Biochemist: The target is a winged helix-turn-helix domain-containing protein from Lactococcus: MIQRLKYSMIWIRNEVLMMGKISQSDRILQFIKEKGSITRLQAANEVGAFELSARIVELEREGYTFIKEPIKVKNRYGDTVRVMQYSLFGE

The starting antibody Fv is: VH: QVQLQQPGAELVKPGASVKLSCKASGYDFTSYYMNWVKQRPGQGLEWIGNIRVIIGLANYNERFKSKATLTVDTSSSTAYMQLSSLTSDDSAVYYCARSEKGDFIMRYWGQGTLVTVSA VL: EIVMTQAAPSVPVTPGESVSISCRSSKSLLFRDGNYLLYWFLQRPGQSPQLLIYRASNRASGVPDRFSGSGSGTAFTLRISRVEAEDVGVYYCLQRLSRPYTFGAGTKLELK

Predicted complex (target, then binder):
Amino acid sequence: MIQRLKYSMIWIRNEVLMMGKISQSDRILQFIKEKGSITRLQAANEVGAFELSARIVELEREGYTFIKEPIKVKNRYGDTVRVMQYSLFGE
Amino acid sequence: QVQLQQPGAELVKPGASVKLSCKASGYDFTSYYMNWVKQRPGQGLEWIGNIRVIIGLANYNERFKSKATLTVDTSSSTAYMQLSSLTSDDSAVYYCARSEKGDFIMRYWGQGTLVTVSA
Amino acid sequence: EIVMTQAAPSVPVTPGESVSISCRSSKSLLFRDGNYLLYWFLQRPGQSPQLLIYRASNRASGVPDRFSGSGSGTAFTLRISRVEAEDVGVYYCLQRLSRPYTFGAGTKLELK
């Protein structure tokens, strides 16, 4: 509990100091490390990145290898749609 | 006047751990990757891994995942590599090298730290 | 993992001669933007590695124009025209197309 609160306070301070330096590609990498994968909808809604595939190409240029897998999900209307899921291959 | 300052030598005992430092100056520390490279005496170069400094995200060569831990302290502009469970095979010079995002080349290198593992 | 091969462990040379150092990769180093992600470094005796060539053919800042890089696909060459005494050392190629980034074993340039 106390250590988690201390880490949260350190994270908040660092986020404020790093505001404007953290790119969409940085946030995408953080999201994948925390959640395992990312889709275009998650990038838009949770990261604020509306051009996920362009960010993925930029990260590939930096040496990241992505597993790209079509998956089926329900949209907010209950329809089944196909979206591309991106995850990191190895390390 | 980009500089990467590393201690010249570390003498350590088998089974111990060591934390190597790489102090950066002359540039915006958080805008780059920091790479670590191993060179055994009379041998070639091996890429250990790097760290995307702004978010502290390390990427490892699989061969070194159980040996090395990469971290940064942005307040002191210092990158660290901890080597665990040292053996004689870990005796080497260890370099830090800055690389750019995008082009991702290792343009600037530290002088290297000679790690000697001896009983 | 991409294997980098420098077939010659050493190359003797007389000052003023030209020399070529070869590097081969186990797969094409072509990235989708048209660049070959192949790099050349020189390590002089007692020194840290120094970048010479990036993306196969581009000279790094401060590197004399007697150094040039060429090649494509899986085969790359570093050419040094009019070799000077300061060019002595070990030359390494590096690929960074995919992780882990891998070096060749090195080619030592020695004066006769």

Structural biologist: Every structure here is computed, and every verdict on binding is a prediction from scoring a modeled interface, not a measurement.

Biochemist: Numbering each chain sequentially, what comes of asparagine in place of heavy Arg52 and tyrosine in place of light Arg32?

Structural biologist: Predicted affinity is about the same, so the starting design remains the baseline. In CDR-H2, Arg52 forms salt bridges with target Asp26 and Glu62 and rests against Leu29; asparagine only hydrogen-bonds to Asp26. In CDR-L1, tyrosine trades a salt bridge with target Glu60 for packing, but removes a positive charge near target Lys68, which may offset the losses.

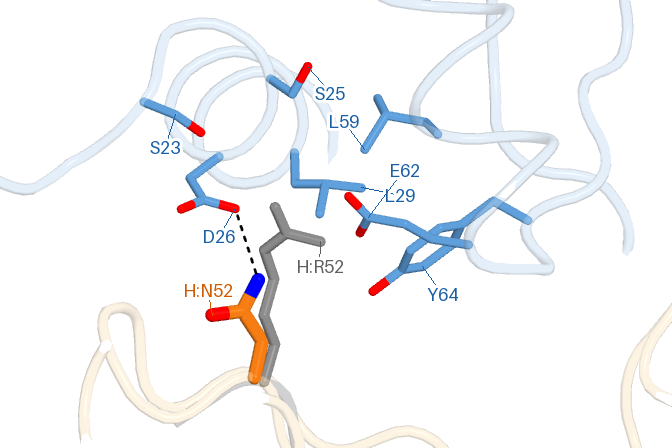
Asparagine in place of heavy Arg52 near target Asp26 and Glu62, with the old side chain gray, the new one orange and target residues blue. The close-ups each come from a single predicted structure, whose polar contacts are dashed; the text follows the consensus of the predictions, so the two can differ.

Biochemist: What about proline in place of heavy Leu57 and tryptophan in place of light Phe31?

Structural biologist: That mutant is far inferior by the score. Heavy Leu57 lies against target Leu29 and Lys33, and light Phe31 against target Glu60 and Arg61, but the mutant cannot be placed reliably. Proline may distort CDR-H2, or tryptophan may be too bulky.

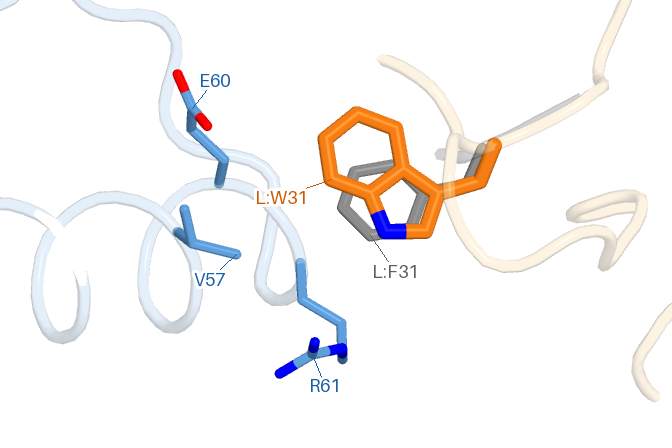
Tryptophan in place of light Phe31, overlaid on the baseline pose by target Val57, Glu60 and Arg61.

Biochemist: And phenylalanine in place of heavy Ile55, with glycine in place of light Arg99?

Structural biologist: Predicted affinity is much lower. Heavy Ile55 sits on a target helix at Asp26, Leu29 and Gln30. Arg99, in CDR-L3, covers target Gly63 and Tyr64 and hydrogen-bonds to the Glu62 backbone. The mutant's pose is uncertain, so crowding by the ring and lost packing with glycine are only possibilities.

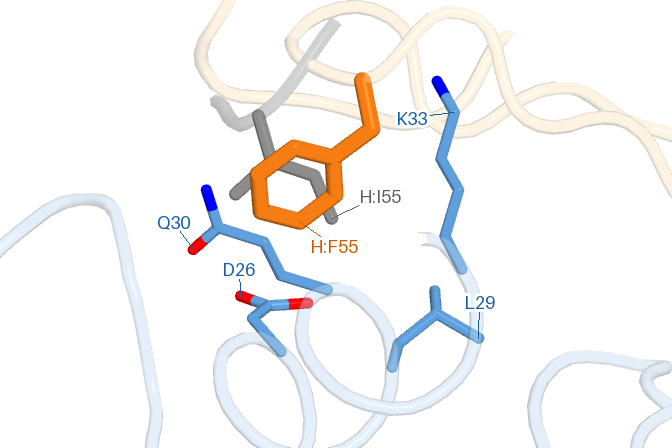
Phenylalanine in place of heavy Ile55, beside target Asp26, Leu29 and Gln30.

Biochemist: How about phenylalanine in place of heavy Leu57 and methionine in place of heavy Phe104?

Structural biologist: These are expected to help, and the mutant becomes the baseline. Heavy Phe57 keeps target Leu29 and Lys33 and reaches Tyr64, plausibly covering more nonpolar surface. Light Arg99 gains a backbone hydrogen bond with target Gly63, though light Arg55 and Arg96 now approach the like-charged target Arg61. Position 104, in CDR-H3, has no consistent contact before or after, but could contribute indirectly.

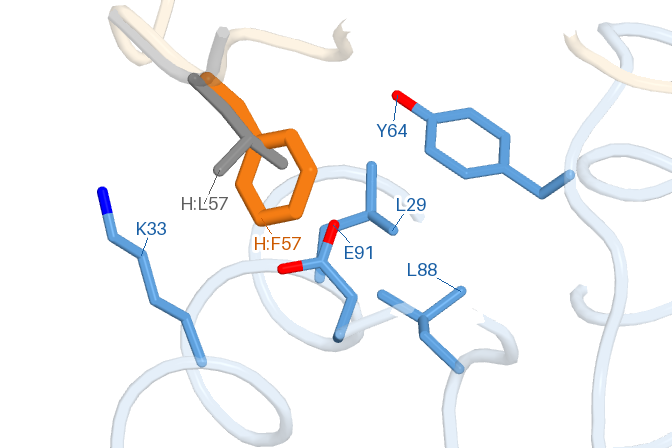
Phenylalanine in place of heavy Leu57, among target Leu29, Lys33 and Tyr64.

Biochemist: What of glutamate in place of heavy Asp103 and phenylalanine in place of light Tyr101?

Structural biologist: Predicted affinity is higher, and both carry forward. The longer glutamate preserves a salt bridge with target Arg61. Phenylalanine, lacking the hydroxyl, gives up a hydrogen bond to the target Glu62 backbone and settles against Gly63. CDR-H3 seems to fit more closely: heavy Lys101 now pairs with target Asp26, while heavy Gly102 and Met104 engage target Glu62. Either mutation could be responsible.

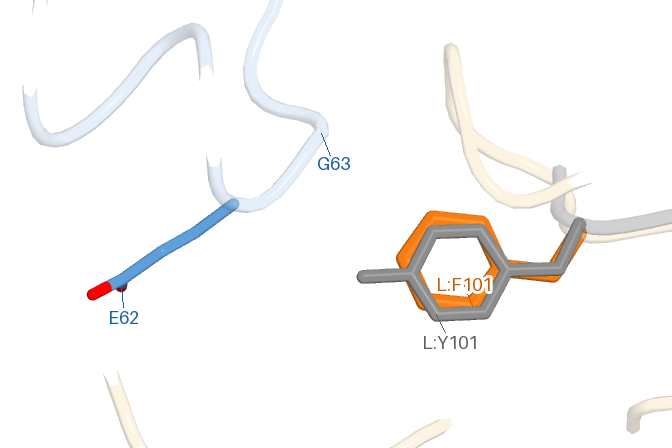
Phenylalanine in place of light Tyr101, beside target Glu62 and Gly63.

Biochemist: And glutamine in place of heavy Asp28, with isoleucine in place of heavy Phe57?

Structural biologist: The score is comparable, so the baseline stays. Glutamine loses the CDR-H1 salt bridge to target Lys21. Isoleucine retains target Leu29 and Lys33 and adds Gln30, while heavy Ile54 meets target Ile22, perhaps compensating.

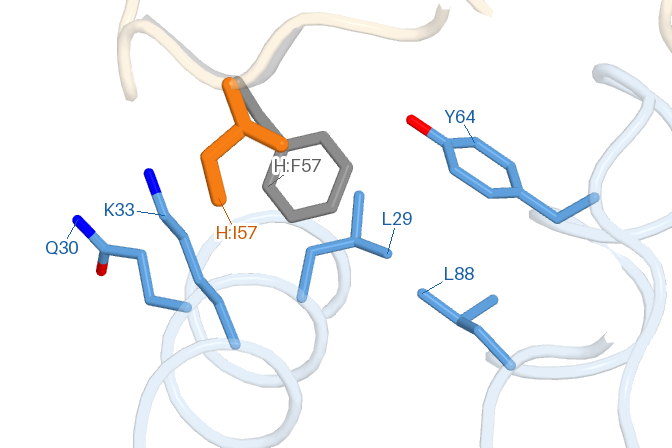
Isoleucine in place of heavy Phe57, near target Leu29, Gln30 and Lys33.

Biochemist: What if the heavy chain has tyrosine in place of Asp28, glutamate in place of Tyr33 and leucine in place of Phe57?

Structural biologist: That is expected to hurt greatly. Heavy Tyr33, in CDR-H1, hydrogen-bonds to target Glu62 and Tyr64; glutamate keeps the Tyr64 bond but probably repels Glu62. Heavy Asn59 and Gly102 also lose hydrogen bonds there. Heavy Tyr28 exchanges the target Lys21 salt bridge for packing on Leu17 and Met18, while leucine retains target Leu29 and Lys33. Repulsion is the likeliest cause, though it is not isolated.

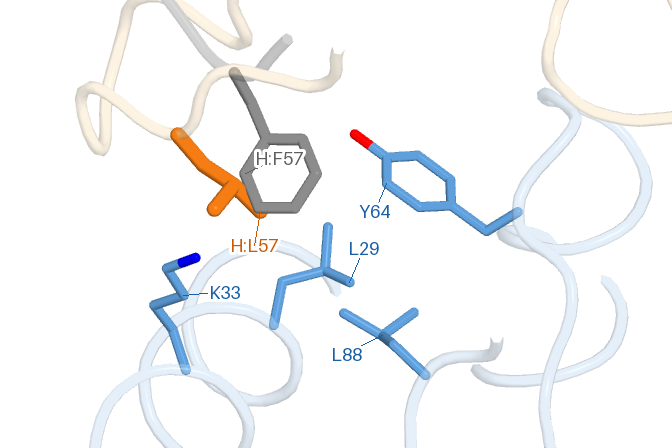
Leucine in place of heavy Phe57, near target Leu29, Lys33 and Tyr64.

Biochemist: What about arginine in place of heavy Tyr33 and phenylalanine in place of light Arg32?

Structural biologist: Predicted affinity is far lower. Arginine pairs with target Glu62 but drops the Tyr64 hydrogen bond, and phenylalanine only grazes target Glu60, losing that salt bridge. Heavy Ile55, Lys101 and Gly102 lose contacts too. With either charge at heavy 33 in an inferior mutant, tyrosine's shape and hydroxyl may matter more than charge.

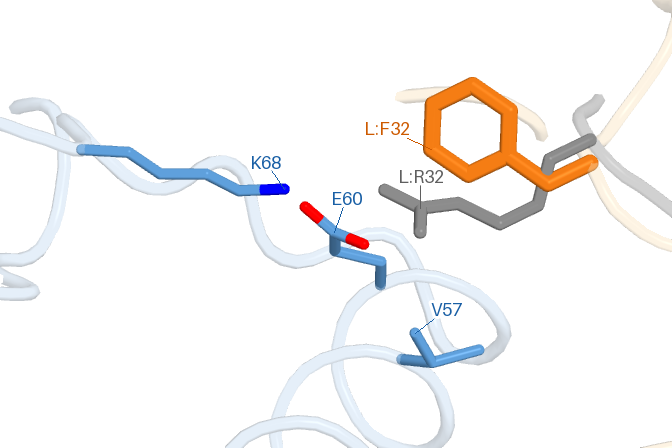
Phenylalanine in place of light Arg32, near target Val57, Glu60 and Lys68.

Biochemist: And tyrosine in place of light Arg32, with glutamate in place of light Ser98?

Structural biologist: Little changes by the score, and neither is kept. Tyrosine again leans on target Glu60, perhaps balancing the lost salt bridge with less repulsion from Lys68. Either residue at light 98 merely brushes target Gly63 and Thr65.

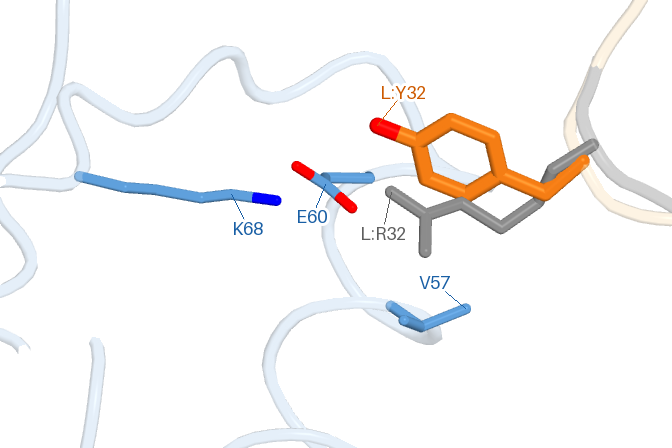
Tyrosine in place of light Arg32, near target Val57, Glu60 and Lys68.

Biochemist: How do arginine in place of heavy Ile55 and alanine in place of light Arg99 fare?

Structural biologist: By the score, the mutant is greatly inferior. It has no dependable pose, so its contacts cannot explain why. A long, charged side chain may fit poorly against target Leu29, and alanine may be too short to cover target Gly63 and Tyr64.

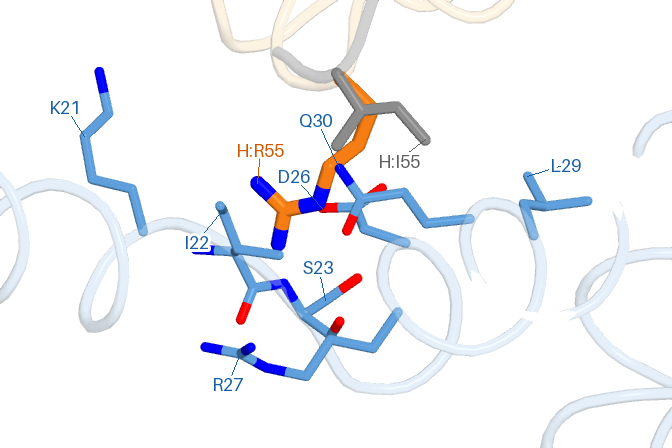
Arginine in place of heavy Ile55, overlaid on the baseline pose by target Asp26, Leu29 and Gln30.

Biochemist: What about aspartate in place of heavy Ser31, glutamine in place of light Ser98 and methionine in place of light Arg99?

Structural biologist: This mutant is superior by the score and becomes the baseline. Where serine has no stable contact, aspartate joins heavy Asp28 in pairing with target Lys21. Methionine loses arginine's hydrogen bond to target Glu62 but keeps the Gly63 backbone bond and the packing on Gly63 and Tyr64, so charge seems dispensable there. Glutamine stays peripheral. The new salt bridge plausibly contributes, though the mutations come together.

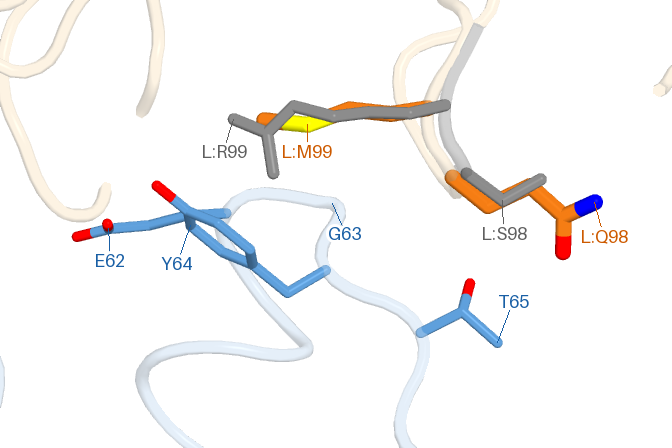
Methionine in place of light Arg99 and glutamine in place of light Ser98, along target Glu62 to Thr65.

Biochemist: And valine in place of heavy Ile54, tyrosine in place of heavy Lys101 and leucine in place of light Arg96?

Structural biologist: Predicted affinity holds level, so the baseline stands. Valine loosens the contact with target Met18, and tyrosine forfeits the salt bridge to target Asp26. Leucine removes both a hydrogen bond to the target Arg61 backbone and a like charge beside it. That relief, with new packing by heavy Ile55 and light Leu37, may even things out.

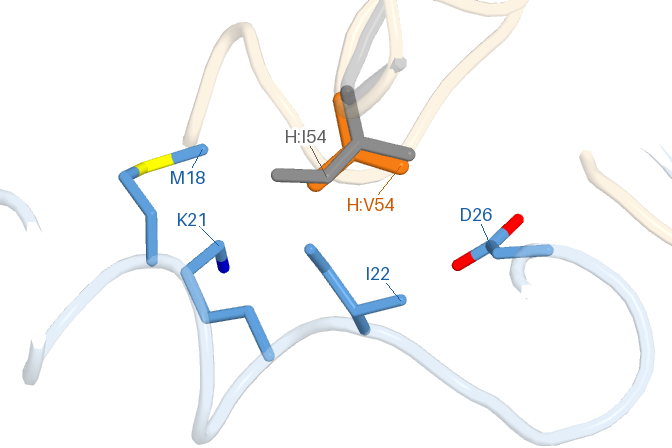
Valine in place of heavy Ile54, near target Met18, Lys21, Ile22 and Asp26.

Biochemist: What of asparagine in place of light Asp33 and threonine in place of light Ser57?

Structural biologist: They are expected to make little difference and are not retained. Neutral asparagine loses a salt bridge with target Arg61, perhaps tolerable because heavy Glu103 supplies another. Light 57, in CDR-L2, has no consistent target contact either way.

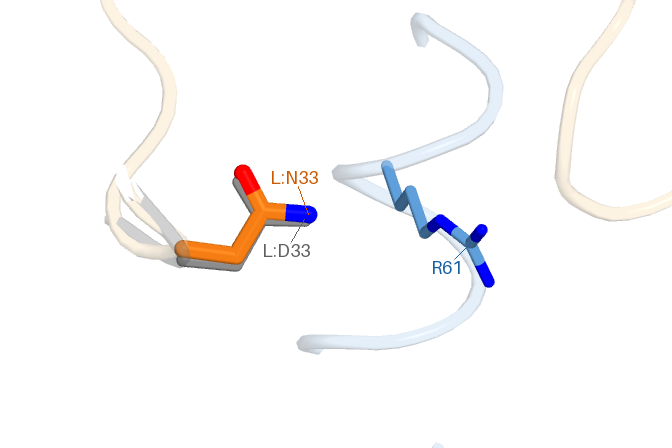
Asparagine in place of light Asp33, beside target Arg61.

Biochemist: How about valine in place of heavy Ile54 with tyrosine in place of light Leu97?

Structural biologist: The mutant roughly ties the baseline, which stays. Packing at heavy 54 shifts from target Met18 to Lys21 and Ile22, suggesting an adaptable contact. Tyrosine, like leucine, only skims target Glu60 and Gly63.

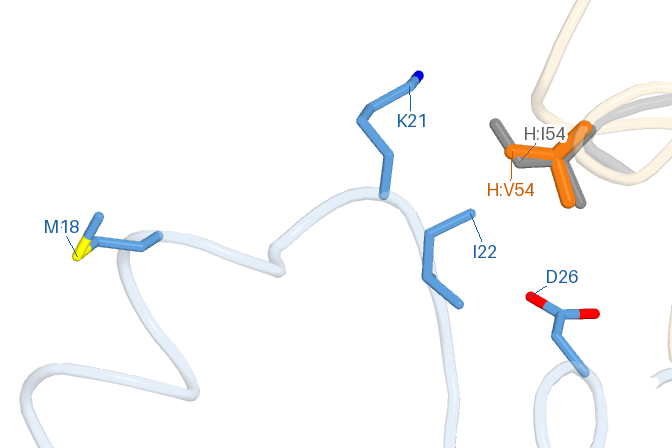
Valine in place of heavy Ile54, with target Met18, Lys21 and Ile22.

Biochemist: And tryptophan in place of heavy Ile55, with asparagine in place of heavy Gly102?

Structural biologist: Predicted affinity is lower. Tryptophan still covers target Asp26, Leu29 and Gln30, but asparagine keeps only the backbone hydrogen bond to target Arg61, losing that to Glu62. Heavy Arg52 also parts from target Leu29 and Glu62. Extra bulk at either position may displace its neighbors.

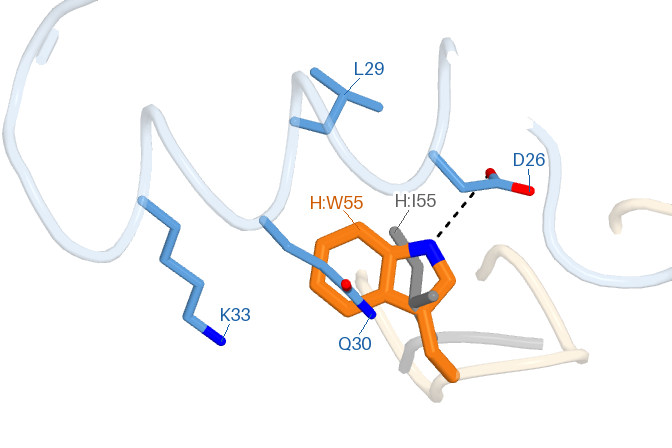
Tryptophan in place of heavy Ile55, beside target Asp26, Leu29 and Gln30.

Biochemist: What if the light chain has leucine in place of Arg32, lysine in place of Arg96 and leucine in place of Met99?

Structural biologist: Predicted affinity is essentially unchanged, and none carries forward. Light Leu32 keeps target Val57 while shedding both attraction to Glu60 and repulsion from Lys68. Lysine loses the hydrogen bond to target Arg61, against which light Leu37 now rests. Light Leu99 reproduces methionine's contacts, suggesting that either nonpolar side chain serves.

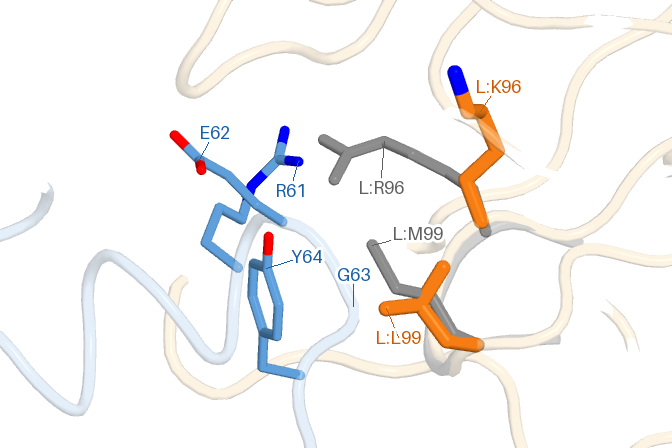
Leucine in place of light Met99 and lysine in place of light Arg96, along target Arg61 to Tyr64.

Biochemist: Which design is best overall?

Structural biologist: The one carrying heavy Asp31, Phe57, Glu103 and Met104 with light Gln98, Met99 and Phe101. Its predicted affinity is far higher than the starting design's, and its interface is modeled with confidence: VH: QVQLQQPGAELVKPGASVKLSCKASGYDFTDYYMNWVKQRPGQGLEWIGNIRVIIGFANYNERFKSKATLTVDTSSSTAYMQLSSLTSDDSAVYYCARSEKGEMIMRYWGQGTLVTVSA VL: EIVMTQAAPSVPVTPGESVSISCRSSKSLLFRDGNYLLYWFLQRPGQSPQLLIYRASNRASGVPDRFSGSGSGTAFTLRISRVEAEDVGVYYCLQRLQMPFTFGAGTKLELK

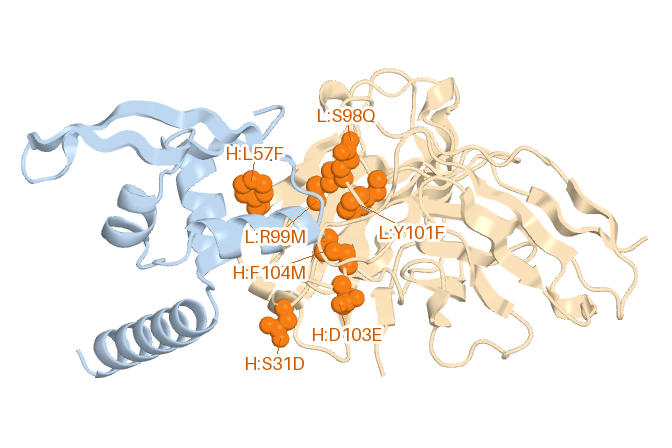
The final complex, with the target pale blue, the binder pale orange and side chains that differ from the start as orange spheres.

Biochemist: What does this target want from a binder?

Structural biologist: The predictions favor nonpolar packing bordered by complementary charges, although no mutation is assessed alone. Acidic residues at heavy 28 and 31 meet target Lys21, and heavy Glu103 meets target Arg61. Heavy Tyr33 hydrogen-bonds to target Glu62 and Tyr64, and the compact heavy Gly102 offers its backbone to target Arg61 and Glu62. The target helix around Leu29 suits isoleucine at heavy 55 and a hydrophobic residue such as phenylalanine at heavy 57. Light Phe31 covers target Glu60 and Arg61, while light 99 needs enough side chain to cover target Gly63 and Tyr64.

Several salt bridges appear expendable, and light 32 and heavy 54 seem tolerant. The predictions argue against charge at heavy 33 and, with the blame unresolved within each pair, against bulk at heavy 55 combined with a tiny light 99 or a larger heavy 102, and proline at heavy 57 combined with tryptophan at light 31.